# Designing a minibinder against a Bacteroidota STAS/SEC14 domain protein

The chemical problem was to cover a largely greasy surface that also had polar edges. The target, a STAS/SEC14 domain-containing protein from Bacteroidota, presented helices rich in leucine, isoleucine and phenylalanine, bordered by loops. The starting binder was a helical protein of 87 residues.

Target sequence: MMYQILDLPPNMIGFKAEWKVTKKDFEEVVIPCVEKHVEKMGQINYMLVLKTSVKNFTFFAWIKDALMGLKHLTKWNRAAIVSDSKLVKFFTMIFSILIPGEFRAFSHSDLKLAITWVSKGILI

Starting binder: MTREEQKKELREALKEAFEAMKEYSEKNGIDIEELKKEMAEKMTPEGQLKLHNTLMSRIEEEGGDDSVYPLFVLILKGIAAVYKKLQ

Predicted complex (target, then binder):
């Protein structure tokens, strides 16, 4: 399931992924929020907190996630992926090379650092 | 699909994504190596092979789950396709 994280700085959006993540989570929660954020702000300051394994994402959830990301390829400003997975952290680094914008991975213990970096662009 | 075929598809998808990014940057007058200067060595053919090998190692360390290889291939091929479309 995907939930929007409330109580974040107003210039960013964030989501938590728990348990099984489906195509419906993207269609009903993530995509509408991202579209409104882009319409309002002209760019994407984004955080995803992974409380579940990437293997718990259904194939169609991945398709929806990929289509959303690719639709806005030039709009990503800062995107934080919060996970303790070495695989997720490494793949996030590959994204940082291949995609315009800045992509960074953070451990769960660094959640506040991730929020500050996404909203303000500083690593303190 | 065998694990070896999945690994080969991943390597090809990674290479295709880098090539599409480079071609887009060249056509648009973007010096991608200066823009991503701290990662320039990772964009060479040797660097890309090291990224691929490390990615495979991380997949195997997290339980060797074959279901994630096709998902990473899908994402990388999608990146390549968008760059080609933006040209």
């Amino acid at each position: 399931m995907m939930y929007q994280i409330l109580d974040l700085p107003p210039n960013m959006i964030g989501f938590k992924a728990e348990w099984k993540v489906t195509k419906k989570d993207f269609e009903e929660v993530v995509i509408p929020c991202v579209e409104k954020h882009v319409e309002k702000m002209g760019q994407i300051n984004y955080m995803l907190v992974l409380k579940t394994s990437v293997k718990n994402f259904t194939f169609f959830a991945w398709i929806k996630d990929a289509l959303m990301g690719l639709k806005h390829l030039t709009k990503w400003n800062r995107a934080a992926i919060v996970s303790d997975s070495k695989l997720v952290k490494f793949f996030t680094m590959i994204f940082s090379i291949l995609i315009p914008g800045e992509f960074r991975a953070f451990s769960h213990s660094d959640l506040k650092l991730a929020i500050t970096w996404v909203s303000k662009g500083i690593l303190i | 699909m065998t694990r070896e075929e999945q690994k080969k598809e991943l390597r090809e998808a990674l290479k295709e994504a880098f090539e599409a990014m480079k071609e887009y940057s060249e056509k648009n007058g973007i010096d991608i190596e200066e823009l991503k200067k701290e990662m320039a060595e990772k964009m060479t053919p040797e660097g890309q092979l090291k990224l691929h090998n490390t990615l495979m190692s991380r997949i195997e360390e997290e339980g060797g789950d074959d279901s994630v290889y096709p998902l990473f291939v899908l994402i990388l091929k999608g990146i390549a396709a968008v760059y080609k479309k933006l040209q």

Nothing was measured in a lab: all structures and outcomes were computed. Each design added one mutation to the reference, meaning the best binder up to that point, and was compared with it.

## Binder helices 1 to 3

The first design carried p.Arg58Ala, which was predicted to enhance binding. In helix 3, the arginine had lain against target Lys86, Leu87 and Phe90, and alanine kept all but Phe90. Removing a long, positive side chain beside a lysine may have eased crowding or repulsion, although the binder also shifted and changed contacts elsewhere. This design became the reference.

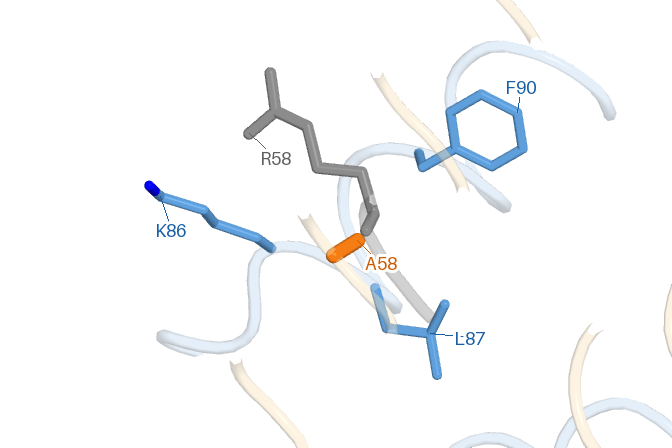
Binder p.Arg58Ala beside target Lys86, Leu87 and Phe90, with the old side chain gray, the new one orange and the target blue. Only one of the repeated predictions is pictured each time, with dashes for its possible hydrogen bonds; the discussion ignores those that don't recur across predictions.

The p.Lys15Glu variant was no different from the reference in predicted binding. Neither residue at this helix 1 position made steady contact with the target, so the charge reversal apparently had little to act on. It was not kept.

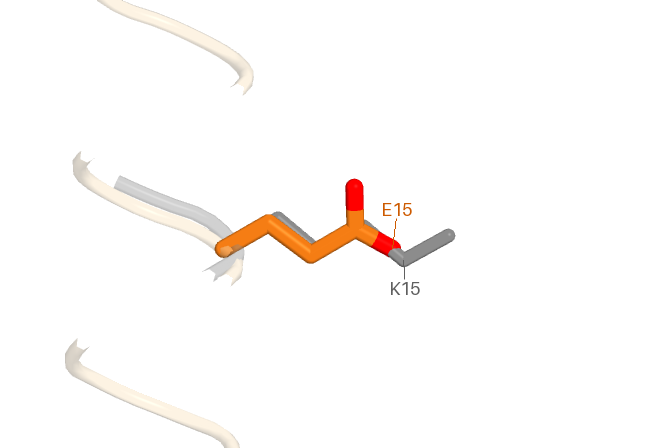
Binder p.Lys15Glu, with no target residue close enough to draw.

Computed affinity after p.Leu35Arg stood above that of the reference. Leucine in helix 2 had only rested against target Ile97. Arginine hydrogen-bonded to the backbone of target Ser96, Ile97, Ile99 and Gly101 and touched Pro100. The end of a helix exposes carbonyl oxygens, and capping these with a positive hydrogen-bond donor likely explained the gain. The mutation was carried forward.

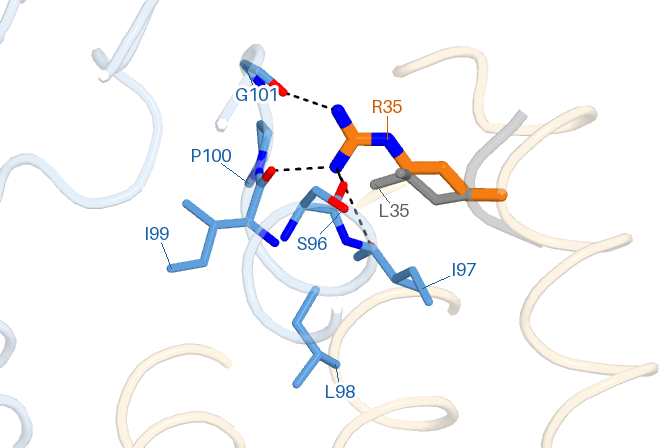
Binder p.Leu35Arg beside target residues Ser96 to Gly101.

The p.Leu49Asp variant's modelled affinity probably rose above the reference. Neither side chain at this helix 3 position contacted the target steadily, so any effect was presumably indirect. Elsewhere, binder Glu62 gained hydrogen bonds to target Ser53 and the Val54 backbone, while some hydrophobic contacts were lost. This became the reference, now carrying Ala58, Arg35 and Asp49.

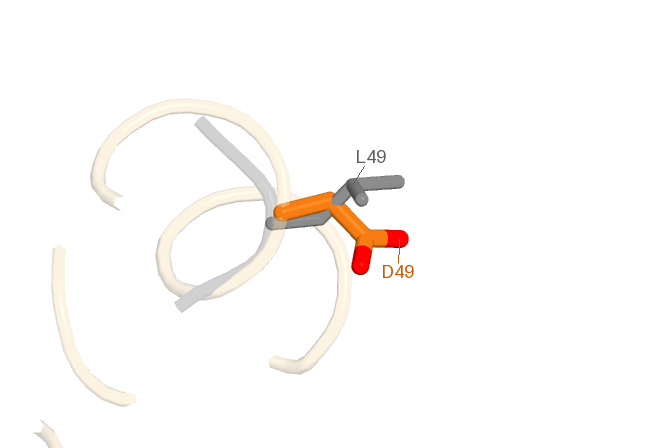
Binder p.Leu49Asp, with no target residue near enough to show.

## Binder helix 4 and the target's Phe90 patch

The predicted interface after p.Tyr83Trp was plausibly less stable. Tyrosine in helix 4 had touched target Leu73 and Pro100 and hydrogen-bonded to the Leu98 backbone. Tryptophan preserved all this and added Thr74, but binder Met39 lost target Ile97. The larger ring may have disturbed the wider fit, and tyrosine was retained.

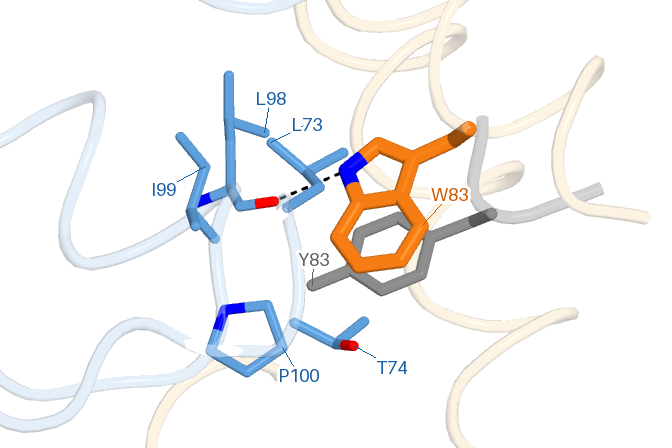
Binder p.Tyr83Trp among target Leu73, Thr74, Leu98 and Pro100.

Next came p.Thr54Glu, predicted to do essentially nothing to binding. Threonine and glutamate both leaned from helix 3 onto target Phe90, suggesting that this contact tolerated a longer, charged side chain. The reference stayed unchanged.

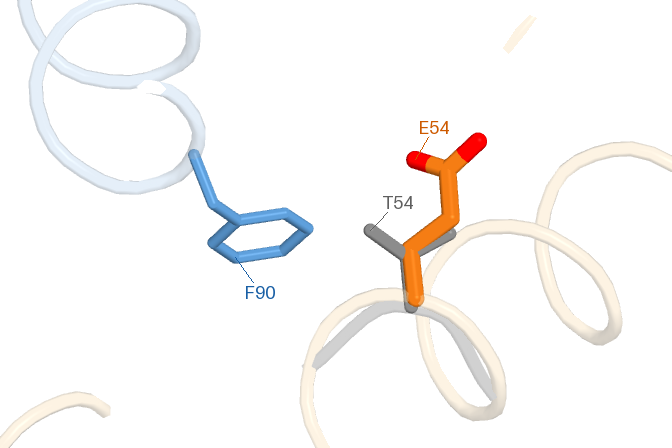
Binder p.Thr54Glu next to target Phe90.

The p.Ile79Trp variant was a far weaker binder than the reference in the prediction. Isoleucine in helix 4 had nestled among target Leu70, Phe95 and Ile99. Tryptophan reached Ala66 and Leu98 but gave up Phe95, probably because it was too bulky to sit in the same place. It was discarded.

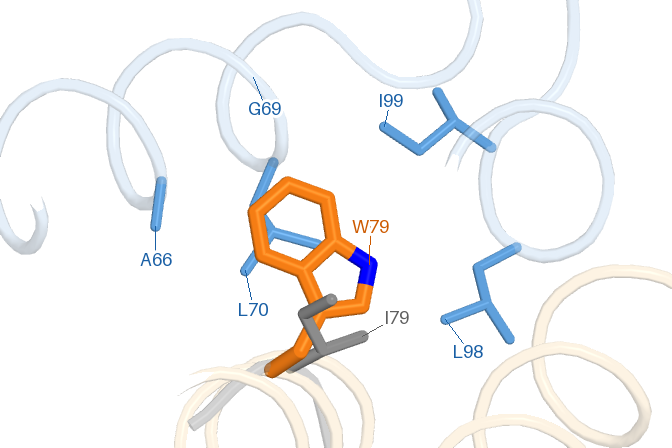
Binder p.Ile79Trp near target Ala66, Leu70, Leu98 and Ile99, with the old binder laid onto the new pose.

Predicted affinity after p.Ile79Phe stood below that of the reference. Phenylalanine kept the isoleucine's partners and added target Leu73 and Leu98, so touching more residues did not ensure a better fit. The penalty was milder than tryptophan's, consistent with a pocket suited to a compact, branched side chain. Isoleucine stayed.

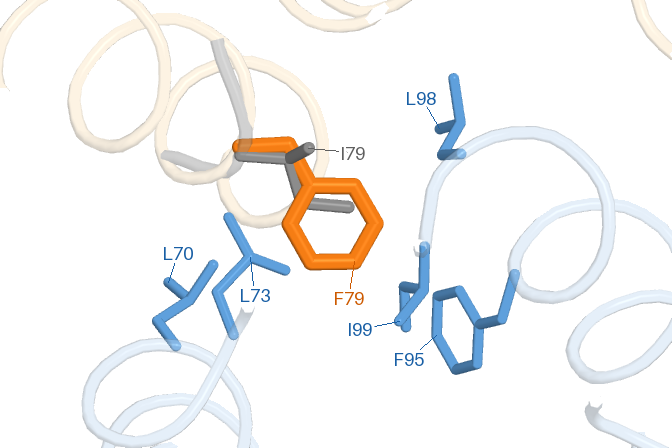
Binder p.Ile79Phe among target Leu70, Leu73, Phe95, Leu98 and Ile99.

## The target's loops and Trp62

The p.Arg35Met variant's computed affinity probably sank far below the reference. Methionine lay along target Ile97, Leu98, Ile99 and Pro100 but could make none of arginine's hydrogen bonds to the backbone. As with the original leucine, nonpolar contact seemed a poor substitute for them. Arginine was kept.

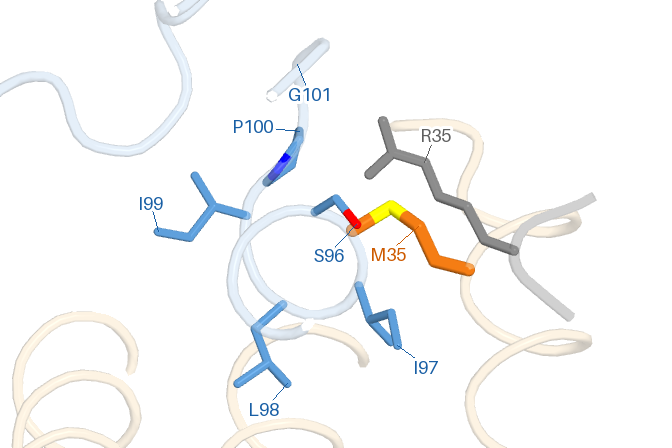
Binder p.Arg35Met alongside target residues Ser96 to Gly101.

The modelled interface after p.Leu71Trp was plausibly less stable. Leucine in helix 4 had met target Trp62, and tryptophan touched both Trp62 and Ile63. No contact was lost to explain the decline, though the rigid ring may have fitted less comfortably. The mutation was dropped.

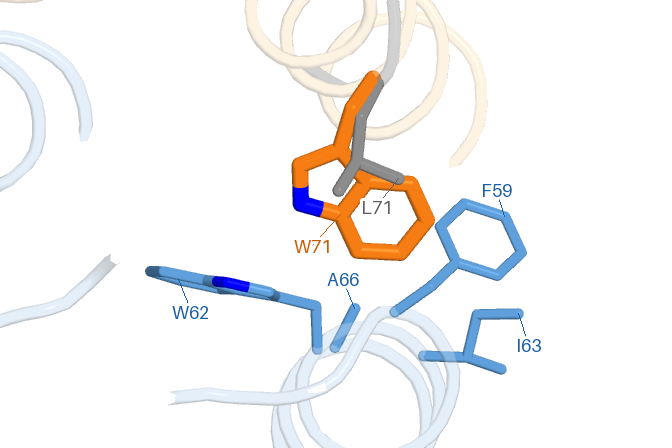
Binder p.Leu71Trp near target Phe59, Trp62, Ile63 and Ala66.

The following design carried p.Glu62Lys, predicted to reduce binding. Glutamate in helix 3 had hydrogen-bonded to target Ser53, Ser85 and the Val54 backbone while resting against Val54 and Leu87. Lysine only grazed Asn56 and Ser85. These hydroxyls and the backbone amide appeared to need an acceptor, which lysine's side chain could not supply. Glutamate remained.

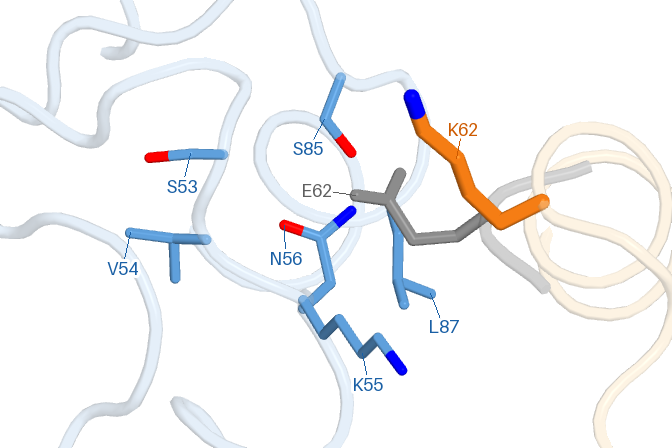
Binder p.Glu62Lys near target Ser53, Val54, Asn56, Ser85 and Leu87.

## The target helix from Phe90 to Leu98

The p.Phe18Ser variant bound about as well as the reference in the prediction. Phenylalanine in helix 1 had covered target Ile97 and Leu98, whereas serine hardly reached Leu98. Binder Met39 picked up a contact with Leu98, which may have compensated. The mutation was not adopted.

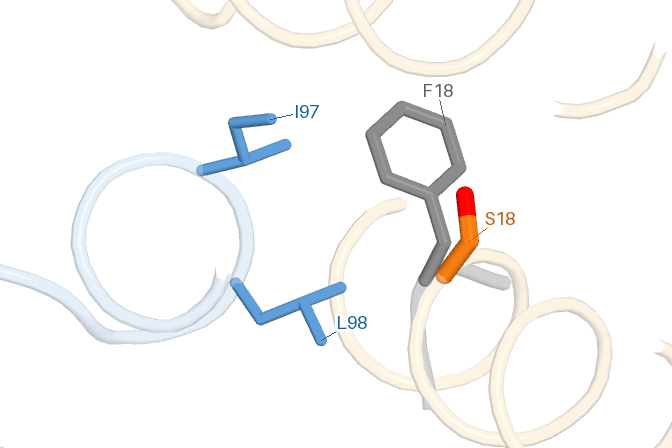
Binder p.Phe18Ser beside target Ile97 and Leu98.

Modelled affinity after p.Leu51Ile stood level with that of the reference. Both isomers contacted target Phe90 from helix 3, so their branching seemed unimportant. Binder Glu62 meanwhile exchanged its bonds to target Ser53 and Val54 for bonds to the Lys86 and Leu87 backbone, suggesting it had alternative partners. Leucine stayed.

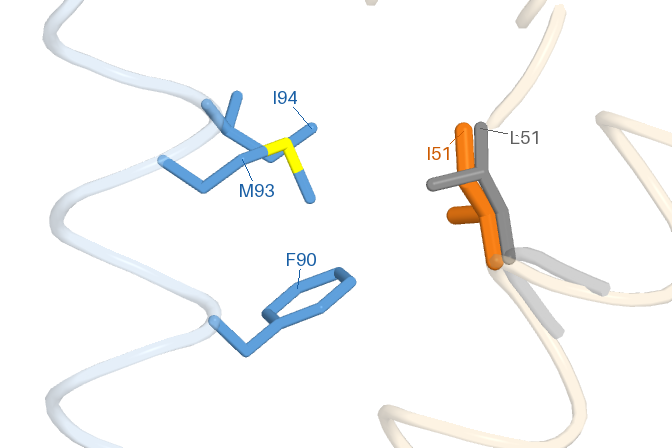
Binder p.Leu51Ile near target Phe90, Met93 and Ile94.

The p.Ala17Phe variant's predicted affinity probably fell far below the reference. Alanine in helix 1 had sat against target Leu98. Phenylalanine also reached Ile99, but neighbouring binder Phe18 lost target Ile97. A ring in space suited to a methyl group may have forced the surfaces out of register, and alanine was retained.

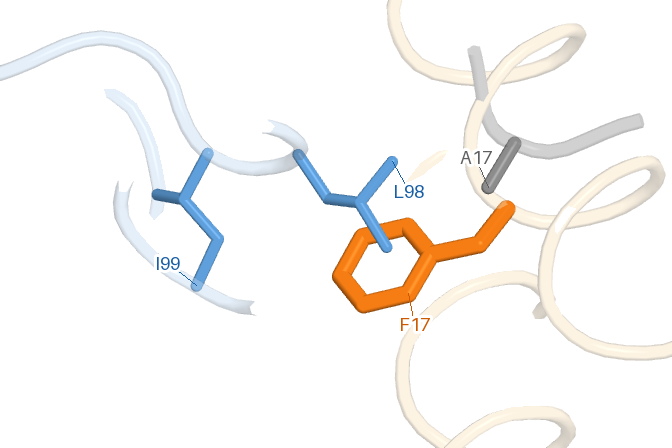
Binder p.Ala17Phe against target Leu98 and Ile99.

The computed interface after p.Phe18Met was plausibly less stable. Methionine lost the ring's contact with target Ile97 and only brushed Leu98. Serine had lost the same contacts without penalty, and binder Met39 reached Leu98 in both variants, so these contacts did not explain the difference. Phenylalanine stayed.

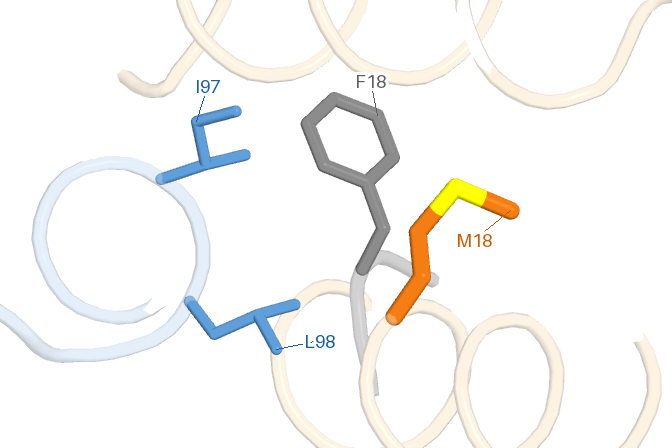
Binder p.Phe18Met beside target Ile97 and Leu98.

Another design carried p.Phe72Tyr, which was predicted to weaken binding. From helix 4, phenylalanine had fitted among target Phe90, Phe91, Ile94 and Phe95. Tyrosine kept only Phe91 of these and met Phe57 and Leu87 instead. Its hydroxyl was probably costly to bury in so nonpolar a cluster. The mutation was set aside.

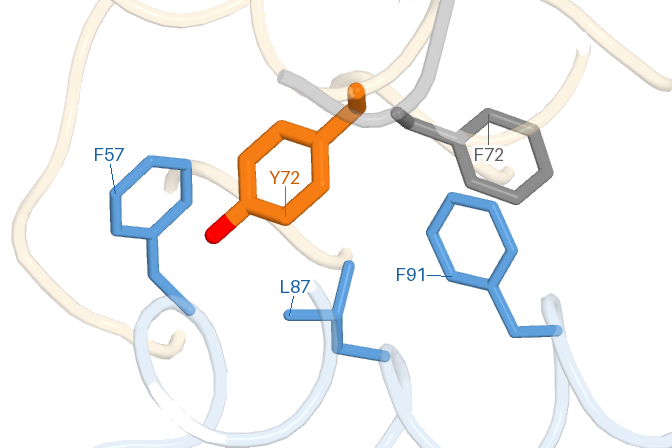
Binder p.Phe72Tyr near target Phe57, Leu87 and Phe91, with the old binder laid onto the new pose.

## Around target Pro100 and Leu87

The p.Tyr83Glu variant was predicted to be a much weaker binder than the reference. Glutamate only skimmed target Leu73, Leu98, Ile99 and Pro100, losing both the ring's packing and the hydrogen bond to the Leu98 backbone. A carboxylate could neither cover this nonpolar patch nor donate to a carbonyl, which may be why it fared worse than tryptophan. Tyrosine remained.

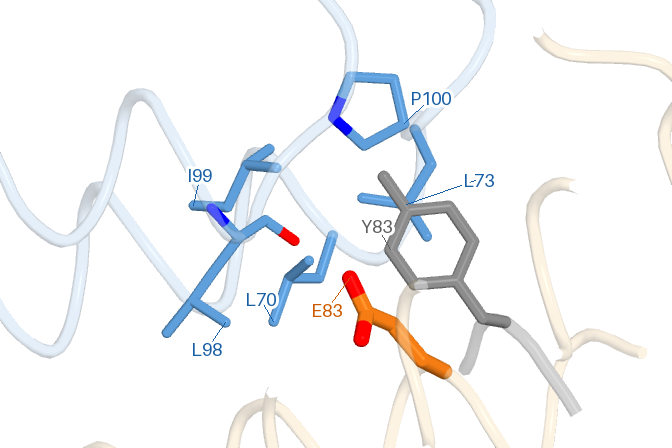
Binder p.Tyr83Glu near target Leu73, Leu98, Ile99 and Pro100.

Computed affinity after p.Arg35Lys stood below that of the reference. Lysine still touched target Ile97 and bonded to the backbone of Ser96, Ile99 and Gly101, but missed the Ile97 backbone. The loss was smaller than with methionine, suggesting that a positive donor helped and that arginine's broad guanidinium group spanned the site best. Arginine stayed.

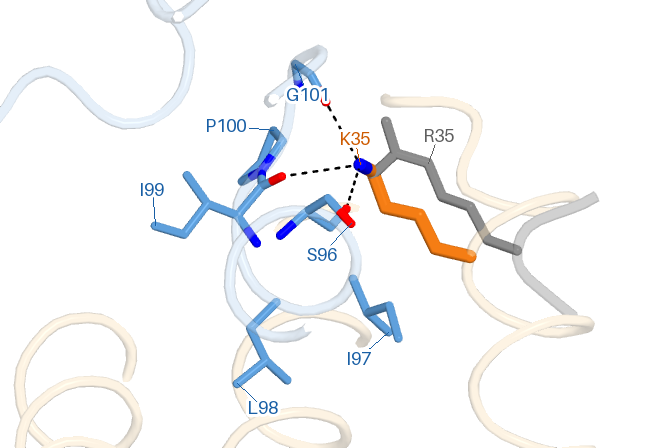
Binder p.Arg35Lys beside target residues Ser96 to Gly101.

The p.Ile59Leu variant's modelled affinity probably sank far below the reference. Isoleucine in helix 3 had scarcely met target Leu87, and leucine made fuller contact. Binder Met21 lost target Leu98, and binder Glu62 switched partners much as it had, without penalty, after p.Leu51Ile. The contacts did not explain so large a drop, and the mutation was discarded.

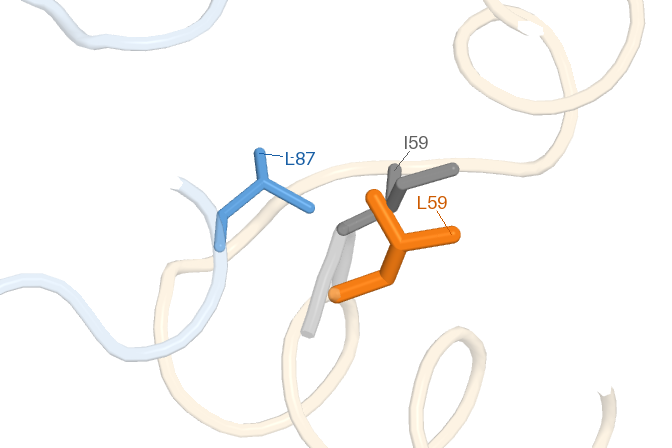
Binder p.Ile59Leu next to target Leu87.

## The whole interface

The best design combined p.Arg58Ala, p.Leu35Arg and p.Leu49Asp. It was predicted to bind far better than the starting binder, and its interface was modelled with confidence.

Final binder: MTREEQKKELREALKEAFEAMKEYSEKNGIDIEERKKEMAEKMTPEGQDKLHNTLMSAIEEEGGDDSVYPLFVLILKGIAAVYKKLQ

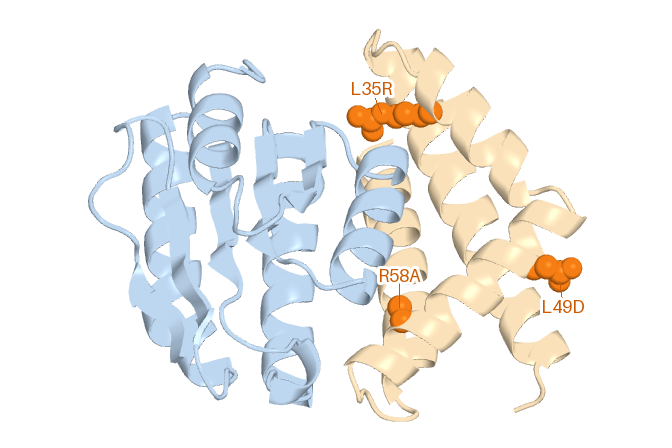
The final complex, with the target pale blue, the binder pale orange and side chains that differ from the start as orange spheres.

The predictions favored a closely fitted hydrophobic centre. On the binder, this meant Phe72 in the target's aromatic cluster, compact Ile79 between target Leu70, Phe95 and Ile99, Leu71 against target Trp62, and small Ala17 against target Leu98. Binder Tyr83 supplied both a ring and a hydrogen-bond donor near target Pro100.

At the edges, they favored Arg35 capping the target backbone from Ser96 to Gly101, an acceptor such as Glu62 near target Ser53 and Ser85, and alanine over arginine at position 58, beside target Lys86. Asp49 and Ile59 were also preferred, for unclear reasons. Binder positions 15, 51 and 54 tolerated the mutations tried, while position 18 gave mixed results.

The predictions argued against larger rings at binder positions 17, 71, 79 and 83, a hydroxyl at 72, a negative charge at 83, a positive charge at 62, and a nonpolar side chain at 35.